# Replacements in a minibinder against a PPOX class oxidoreductase

The site on this PPOX class F420-dependent oxidoreductase from the Terrabacteria group poses a mixed chemical problem. Aromatic and aliphatic side chains lie beside a glycine-containing loop and a basic patch, so a binder must bury nonpolar surface while satisfying exposed backbone groups and charges. All structures and outcomes here are model predictions, and none has been checked by experiment.

Target sequence: MTSIPASHRLLLDAQVGVLATVSATGAPQATALWFLFDEADGAVRFSLNTARQKTKNLRTRPEASFLVLDPANPYRTIELRGSVEVAPDDDYAFAAQVGAKYGGVDLRTMDQPGETRVVATLRPRKVLTWGE

Starting design, a 68-residue minibinder: SEPTDAELLRQARTLIEGGSFLFMEDSDDDERTLRRMEELLKKRTLTRRERAEIRRFIKAVFYFHDRH

Co-folded model of the target and the binder:
Amino acid sequence: MTSIPASHRLLLDAQVGVLATVSATGAPQATALWFLFDEADGAVRFSLNTARQKTKNLRTRPEASFLVLDPANPYRTIELRGSVEVAPDDDYAFAAQVGAKYGGVDLRTMDQPGETRVVATLRPRKVLTWGE
Amino acid sequence: SEPTDAELLRQARTLIEGGSFLFMEDSDDDERTLRRMEELLKKRTLTRRERAEIRRFIKAVFYFHDRH
């Protein structure tokens, strides 16, 4: 099991990280997003709307990189590389867990008719840290 | 149900203090928005207009991090 180094663990309490994905044709995409780290299983999870390009990318190419910079010191970073599993969250149960991290924001507010949410789970295969 | 004033203030404070509002759009507009939110965060109760301001702020921040 790849673990998060204690020196950088608190970066995963940050509000914003960057997720990099690759489209079916090999085009990279990087977007800033909200995330939730699960200390019990060491995974980072994302509540994603079904219509976003990053969601489509992950369904066809599950390899991803997730990067968090320390907002007080952007030279201090942690990057998690691994495969992402995508599962339904049609009842918004996971979206509510993410909302709780962000003060209770209701993530349903951005979803249009015909859209819903999935849970994207990144289990790190490789962890890279920079800075102190 | 509708969020209370305390819930709206908590949501906005959480987003500002945690850095979700760092770089959303025009820096001059962002600076003015932040100053206005910081003024509202000092209040215990909110008018209808002030609640709408905070809801718009929260929605804009979430949209920025949920798009694409």

Each step alters the binder and compares the result with the best design so far.

## Step 1: p.Ile58Leu/p.Phe62Leu

Both positions lie in the binder's fourth helix, where Ile58 rests against target Val105 and Phe62 against target Trp34, Leu107 and Met110. The modelled interface deteriorates sharply, and the pair is dropped. No reliable placement emerges. Leucine may be too small to fill the space of the phenyl ring, although the two replacements cannot be separated.

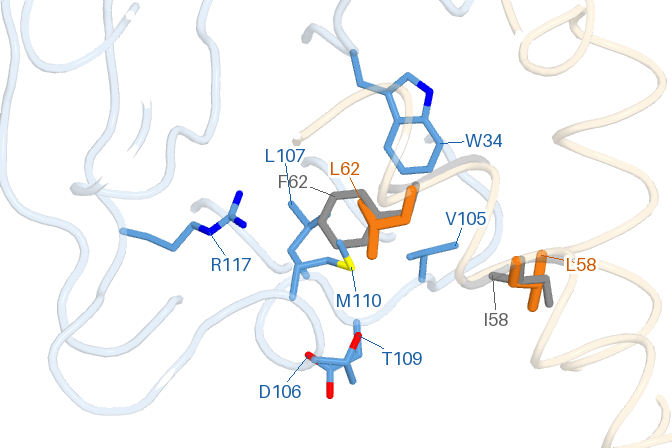
Binder p.Ile58Leu/p.Phe62Leu near target Trp34, Val105, Leu107 and Met110, with old side chains gray, new ones orange and target residues blue. Each close-up shows one of several predicted models, with close polar atoms joined by dashes; the text counts only contacts that most of the models share.

## Step 2: p.Ser20Val/p.Tyr63Phe

Ser20, in the second helix, hydrogen-bonds to target Gln15 and Trp34, while Tyr63 in the fourth leans on target Met110. This variant falls far behind in the prediction and is set aside. Its binding mode is uncertain. Both replacements remove a hydroxyl, but the serine's has identifiable partners, making it the likelier loss.

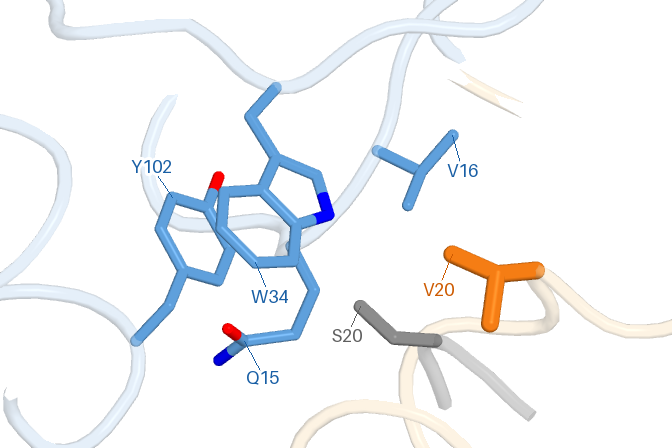
Binder p.Ser20Val beside target Gln15, Val16, Trp34 and Tyr102.

## Step 3: p.Glu7Lys

Glu7, in the first helix, only grazes target Gly103. The charge reversal underperforms in silico, so glutamate stays. Lys7 finds no lasting partner, and binder Gln11 loses contact with target Val105. A small shift of the helix could be responsible, but the contacts do not establish a cause.

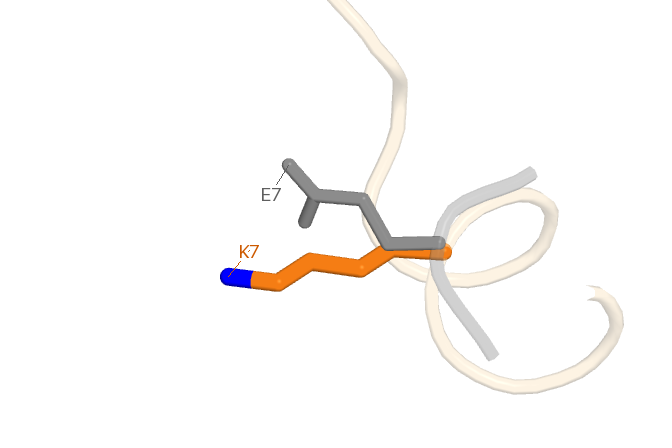
Binder p.Glu7Lys, with no target residue close enough to be drawn.

## Step 4: p.Gln11Arg/p.Asp66Thr

Gln11, in the first helix, lies along target Gly103, Gly104 and Val105 and hydrogen-bonds to the Gly104 backbone. Asp66, in the fourth, forms salt bridges with target Arg52 and Arg117, although target Asp111 is also near. The pair comes out far behind and is discarded. The model cannot settle on a complex. Threonine cannot form those salt bridges, and the longer, charged Arg11 may add its own penalty.

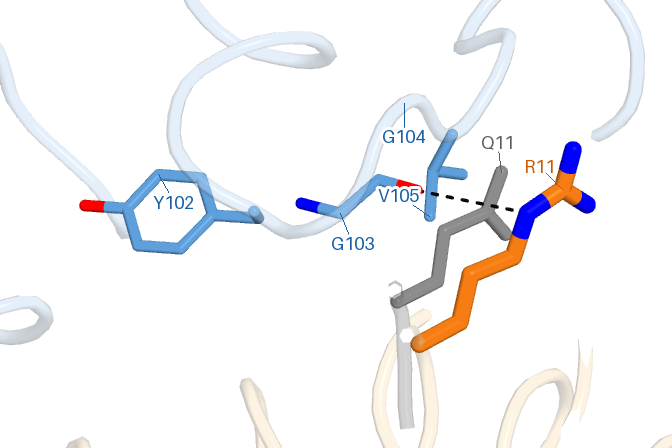
Binder p.Gln11Arg beside target Tyr102, Gly103, Gly104 and Val105.

## Step 5: p.Asp66Ala

Here Asp66 changes alone, giving up the carboxylate that pairs with target Arg52 and Arg117. The modelled interface deteriorates severely, and aspartate is retained. Again there is no dependable pose. Alanine favors helices and would relieve any repulsion from target Asp111, so the result suggests that pairing with the arginines matters much more than either benefit.

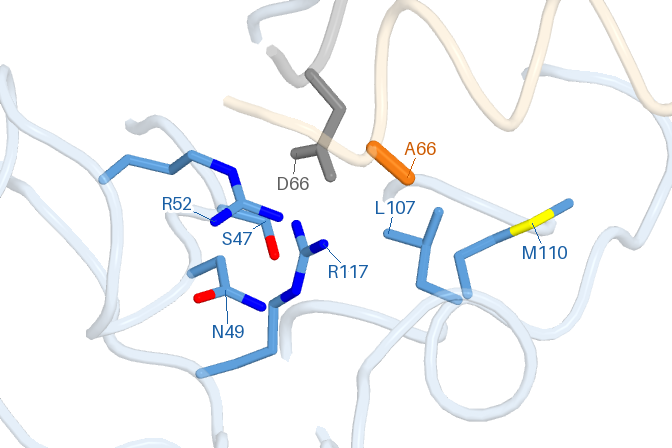
Binder p.Asp66Ala near target Asn49, Arg52 and Arg117.

## Step 6: p.Thr14Leu/p.Asp66Val

Thr14, in the first helix, touches target Tyr102 and Gly103 and hydrogen-bonds through its backbone to target Gln15. Asp66 still bridges the target arginines. The variant underperforms by a wide margin, leaving the starting design in place. Its position on the target is unresolved. Losing the carboxylate could account for this, as with alanine, so little can be concluded about Leu14.

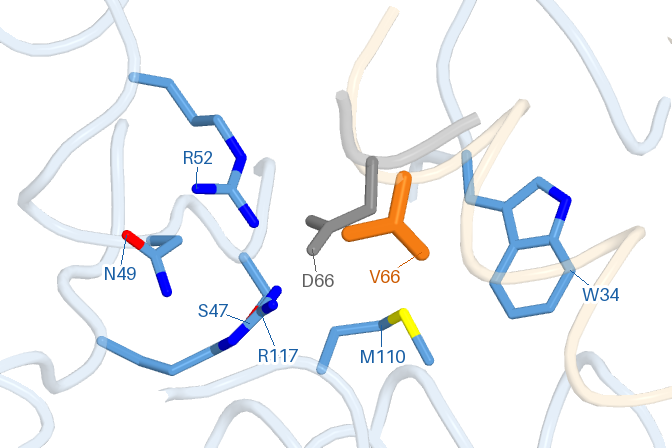
Binder p.Asp66Val laid onto the earlier design's pose, near target Asn49, Arg52 and Arg117.

## Step 7: p.Arg10Lys/p.His68Asp

Arg10, in the first helix, hydrogen-bonds to the backbone of target Gly103. The C-terminal His68 uses its own backbone to bond with target Gln29 and the backbones of target Gln53 and Lys54. The pair comes out ahead in the prediction and becomes the best design so far.

Lys10 merely brushes Gly103. Asp68 hydrogen-bonds to Gln29 and the Gln53 backbone and nestles against target Arg52 and Gln53. An acid plausibly suits this basic neighborhood, though neither replacement is tried alone.

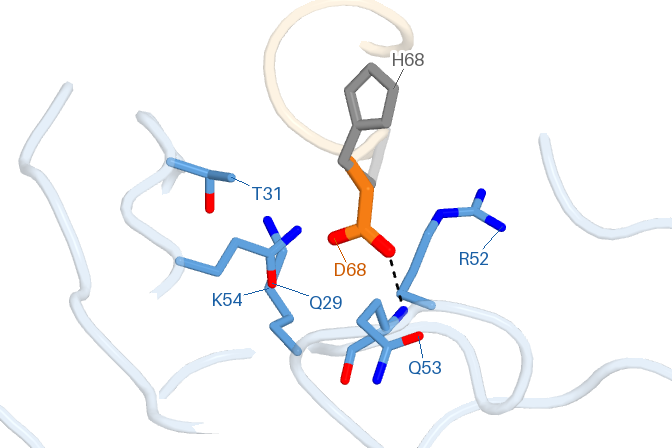
Binder p.His68Asp among target Gln29, Arg52, Gln53 and Lys54.

## Step 8: p.His65Phe

His65, in the fourth helix, sits against target Val16, Leu33 and Trp34. The prediction is essentially unchanged, and histidine remains in the best design so far. Phe65 keeps those neighbors and also reaches target Ala32. A nonpolar ring appears compatible with this patch, but the added contact brings no clear gain in this sequence.

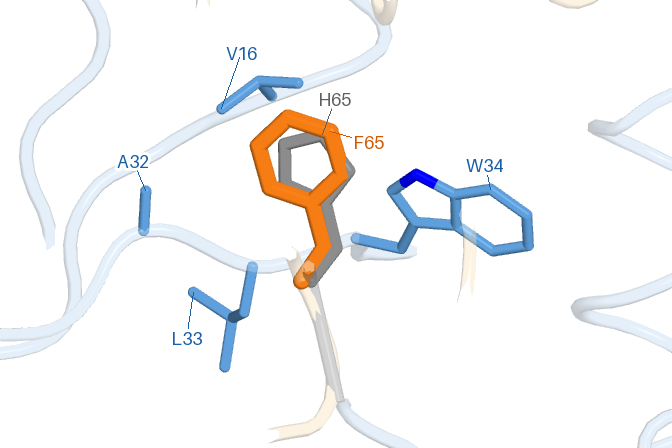
Binder p.His65Phe against target Val16, Ala32, Leu33 and Trp34.

## Step 9: p.Leu15Met/p.Ile58Leu

Leu15, in the first helix, touches the rings of target Trp34 and Tyr102, and Ile58 meets target Val105. The modelled interface deteriorates, so neither replacement is kept. Met15 retains Trp34 but trades Tyr102 for Val105, while Leu58 leaves Val105 and only skims target Met110. Both remain hydrophobic, which points to altered shape as the likely problem.

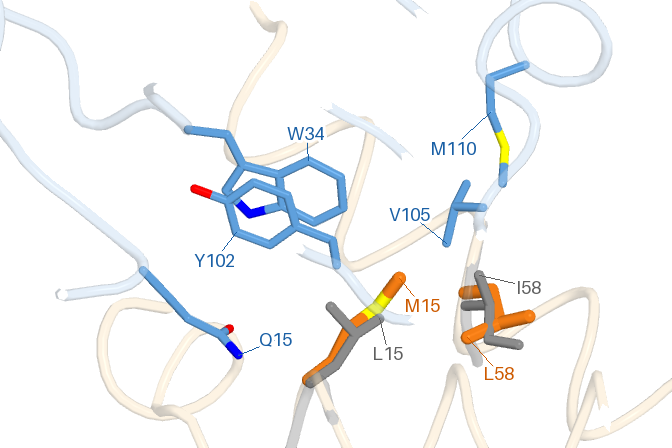
Binder p.Leu15Met/p.Ile58Leu near target Trp34, Tyr102, Val105 and Met110.

## Step 10: p.Tyr63Phe

This replacement removes only the hydroxyl from Tyr63, the neighbor of target Met110. The two designs finish about level, and tyrosine stays. Phe63 has no persistent target contact, so this interaction seems dispensable. That strengthens the suspicion that p.Ser20Val caused the decline in step 2, although the surrounding sequence now differs.

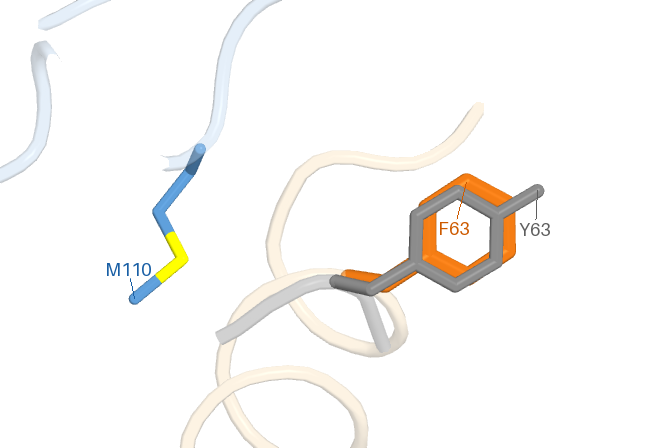
Binder p.Tyr63Phe beside target Met110.

## Step 11: p.Leu15Ile/p.Lys59Glu

Leu15 spans target Trp34 and Tyr102, while Lys59 in the fourth helix lies against target Met110. In silico, the pair underperforms heavily and is rejected.

Ile15 touches only Trp34. Glu59 still meets Met110, but binder Tyr63 no longer does, and binder Lys10 settles against target Gly103. Branching nearer the backbone may keep isoleucine from Tyr102, and the new acid may be unwelcome near the loop bearing target Asp111.

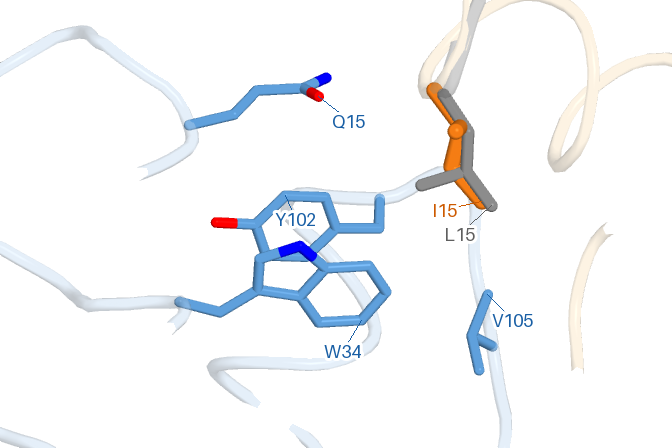
Binder p.Leu15Ile near target Gln15, Trp34, Tyr102 and Val105.

## Step 12: p.Leu15Ala/p.Ser20Asp

Leu15 and Ser20 both engage target Trp34, with Leu15 also touching target Tyr102 and Ser20 bonding to target Gln15. The prediction puts the variant far behind, and it goes no further. No trustworthy arrangement is found. Alanine probably leaves a gap beside the aromatic rings, while aspartate brings charge where a small neutral hydroxyl fitted. Either could be decisive.

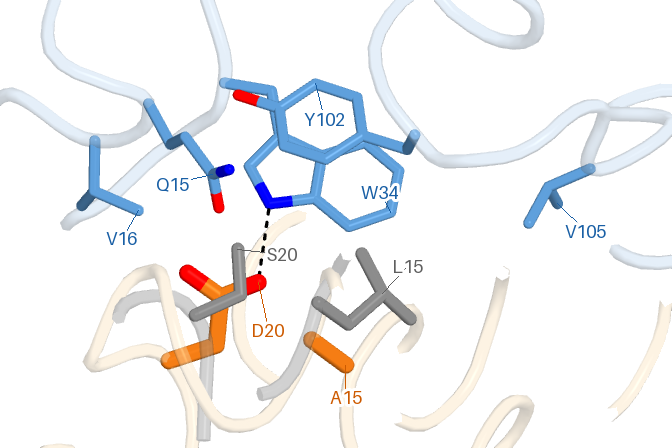
Binder p.Leu15Ala/p.Ser20Asp near target Gln15, Trp34 and Tyr102.

## Step 13: p.Glu25Ala/p.Ile58Val

Glu25 occupies a binder loop without regular target contact, and Ile58 rests on target Val105. The modelled interface improves, and both replacements enter the best design so far.

Ala25 likewise stays off the target, and Val58 keeps Val105. Binder Phe62 now reaches Val105 too, while binder Gln11 loses target Gly103. The shorter valine may let the helix sit closer, but an indirect contribution from Ala25 cannot be excluded.

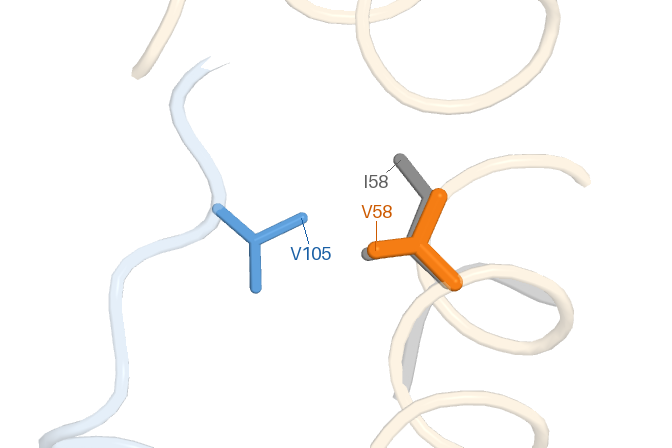
Binder p.Ile58Val beside target Val105.

## Step 14: p.Leu15Tyr

Leu15, against target Trp34 and Tyr102, is now the only residue changed. Tyrosine comes out behind, so leucine is kept. Tyr15 touches both rings and adds a hydrogen bond to the Tyr102 backbone. However, binder Gln11 regains target Gly103 while losing target Gly104 and its hydrogen bond there, and binder Val58 loses target Val105. The larger ring seems to gain locally by displacing its neighbors.

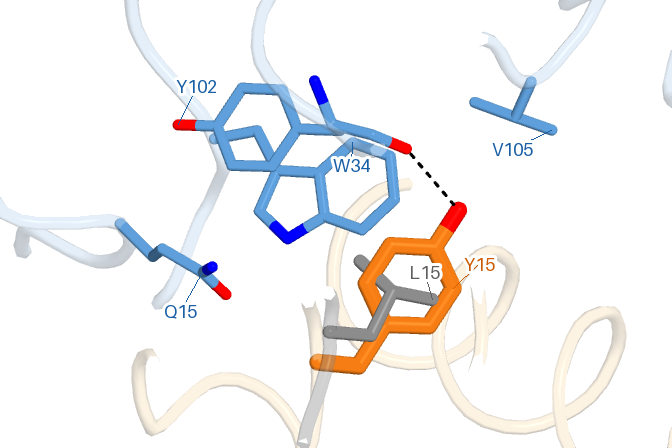
Binder p.Leu15Tyr near target Trp34, Tyr102 and Val105.

## Step 15: p.Val58Phe/p.Phe62Trp

Val58 and Phe62 share target Val105, and Phe62 also meets target Trp34, Leu107 and Met110. With both enlarged, the modelled interface deteriorates markedly, and the pair is abandoned.

The new rings keep those partners, with Phe58 adding target Gly103 and Trp62 adding target Val98. Binder Val61 reaches Trp34, but binder Gln11 moves to Gly103 and loses target Gly104 and Val105, including its hydrogen bond. The extra bulk may push the first helix off this loop.

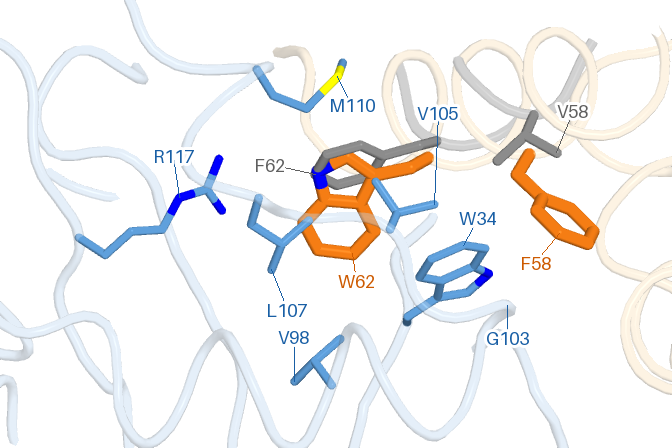
Binder p.Val58Phe/p.Phe62Trp among target Trp34, Val98, Gly103, Val105, Leu107 and Met110.

## Step 16: p.Phe23His/p.Phe62Asp

Phe23, in the second helix, covers target Val16 and Ala32, while Phe62 fills the space by target Trp34, Val105, Leu107 and Met110. The variant underperforms severely and is not carried forward. The model offers no credible complex. Burying a carboxylate among nonpolar groups is probably costly, and the more polar His23 may compound the problem.

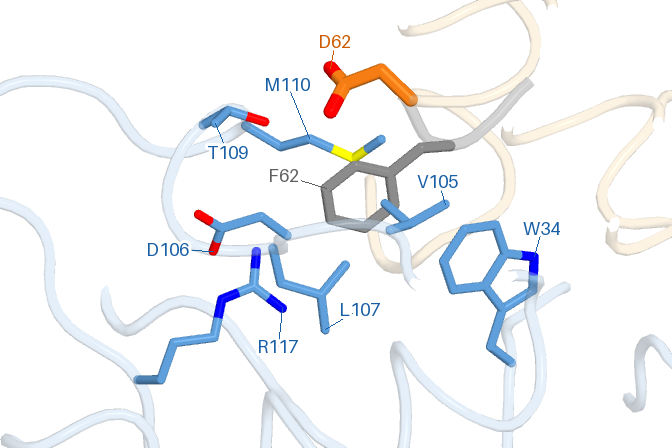
Binder p.Phe62Asp near target Trp34, Val105, Leu107 and Met110.

## Step 17: p.His65Phe

His65 still lies against target Val16, Leu33 and Trp34, but the binder now carries Ala25 and Val58. Phenylalanine outperforms histidine in silico and joins the best design so far.

Phe65 again adds target Ala32, while binder Phe62 loses target Val105. Better burial of this nonpolar patch is a reasonable explanation. Yet the same ring contacts brought no gain in step 8, so the benefit may depend on the surrounding sequence in a way the contacts do not explain.

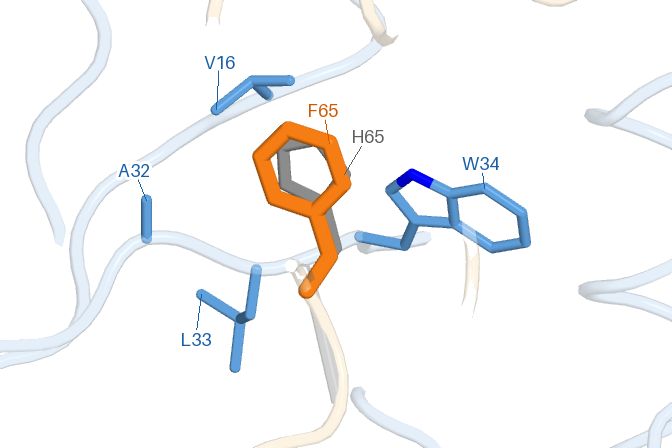
Binder p.His65Phe beside target Val16, Ala32, Leu33 and Trp34.

## Step 18: p.Leu15Val/p.Lys59Arg

Leu15 contacts target Trp34 and Tyr102, and Lys59 contacts target Met110. This combination comes out behind in the prediction and is dropped. Arg59 keeps Met110 and gains a hydrogen bond to the backbone of target Thr109, but Val15, like isoleucine earlier, reaches only Trp34. The loss of Tyr102 may outweigh the new bond, though arginine's own effect is unknown.

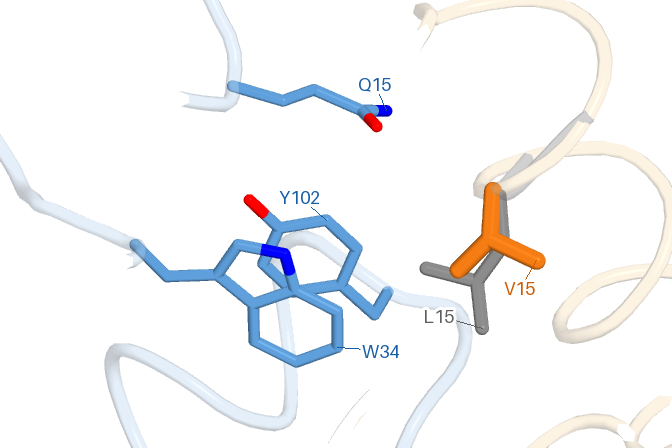
Binder p.Leu15Val near target Gln15, Trp34 and Tyr102.

## Step 19: p.Gln11Met/p.Asp68Gly

Gln11 lies along target Gly104 and Val105, bonding to the Gly104 backbone. In the current model, Asp68 touches target Arg52 and Gln53, hydrogen-bonds to the target backbone at Gln53 and Lys54, and forms a salt bridge with Lys54. The prediction holds roughly steady, so the best design so far stands.

Met11 keeps the packing without the hydrogen bond, and binder Phe62 regains Val105. Gly68 bonds through its backbone to target Gln29, Gln53 and Lys54, as histidine originally did. These contacts may compensate for the missing polar side chains.

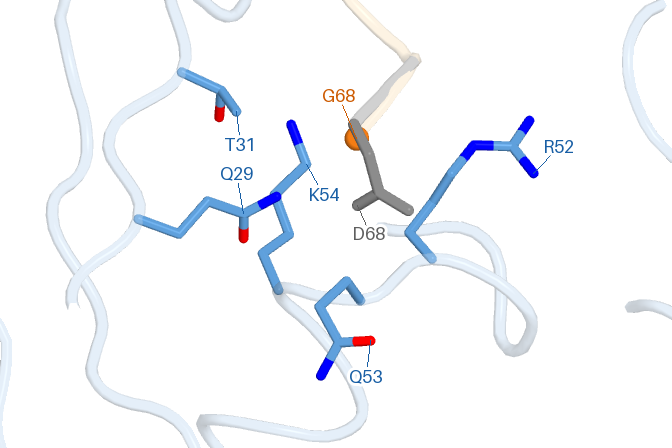
Binder p.Asp68Gly near target Gln29, Arg52, Gln53 and Lys54.

## The resulting design and what the target asks for

The best design overall comes from step 17 and carries p.Arg10Lys/p.Glu25Ala/p.Ile58Val/p.His65Phe/p.His68Asp. It comes out far ahead of the starting design in the prediction, and its interface is modelled with confidence.

Final sequence: SEPTDAELLKQARTLIEGGSFLFMADSDDDERTLRRMEELLKKRTLTRRERAEIRRFVKAVFYFFDRD

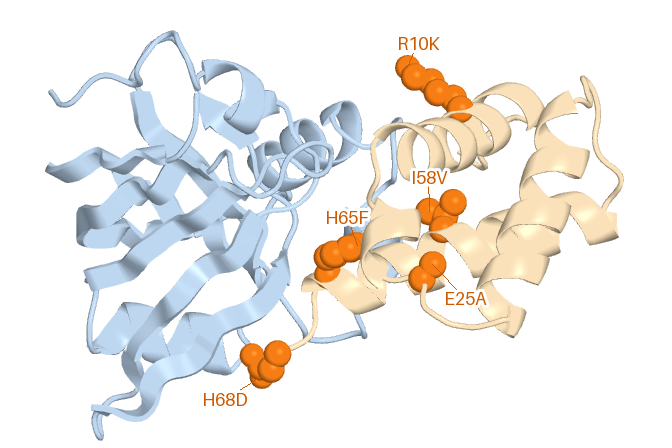
The whole final complex, with the target pale blue, the binder pale orange and side chains that differ from the start shown as orange spheres.

The predictions favor a closely fitted hydrophobic center around target Trp34. Binder Leu15 spans Trp34 and Tyr102, Phe62 meets Trp34, Leu107 and Met110, and Phe65 and Phe23 cover the patch around target Val16 and Ala32. A compact, branched residue such as valine suits binder position 58, beside target Val105. Every variant that changes Leu15 or Phe62 falls behind, although only p.Leu15Tyr is tried alone.

Among polar contacts, the clearest predicted requirement is binder Asp66, paired with target Arg52 and Arg117. A small hydroxyl at binder position 20 also appears valuable for target Gln15 and Trp34. Binder positions 11, 63 and 68 look more tolerant: neither the Gln11 hydrogen bond nor the Asp68 salt bridge appears essential, though designs in which Gln11 slips off the target's Gly104–Val105 stretch fare worse.

The predictions argue against removing the acid at position 66, reversing the charge at position 7, placing charge in the hydrophobic center, and enlarging side chains at the expense of neighboring contacts.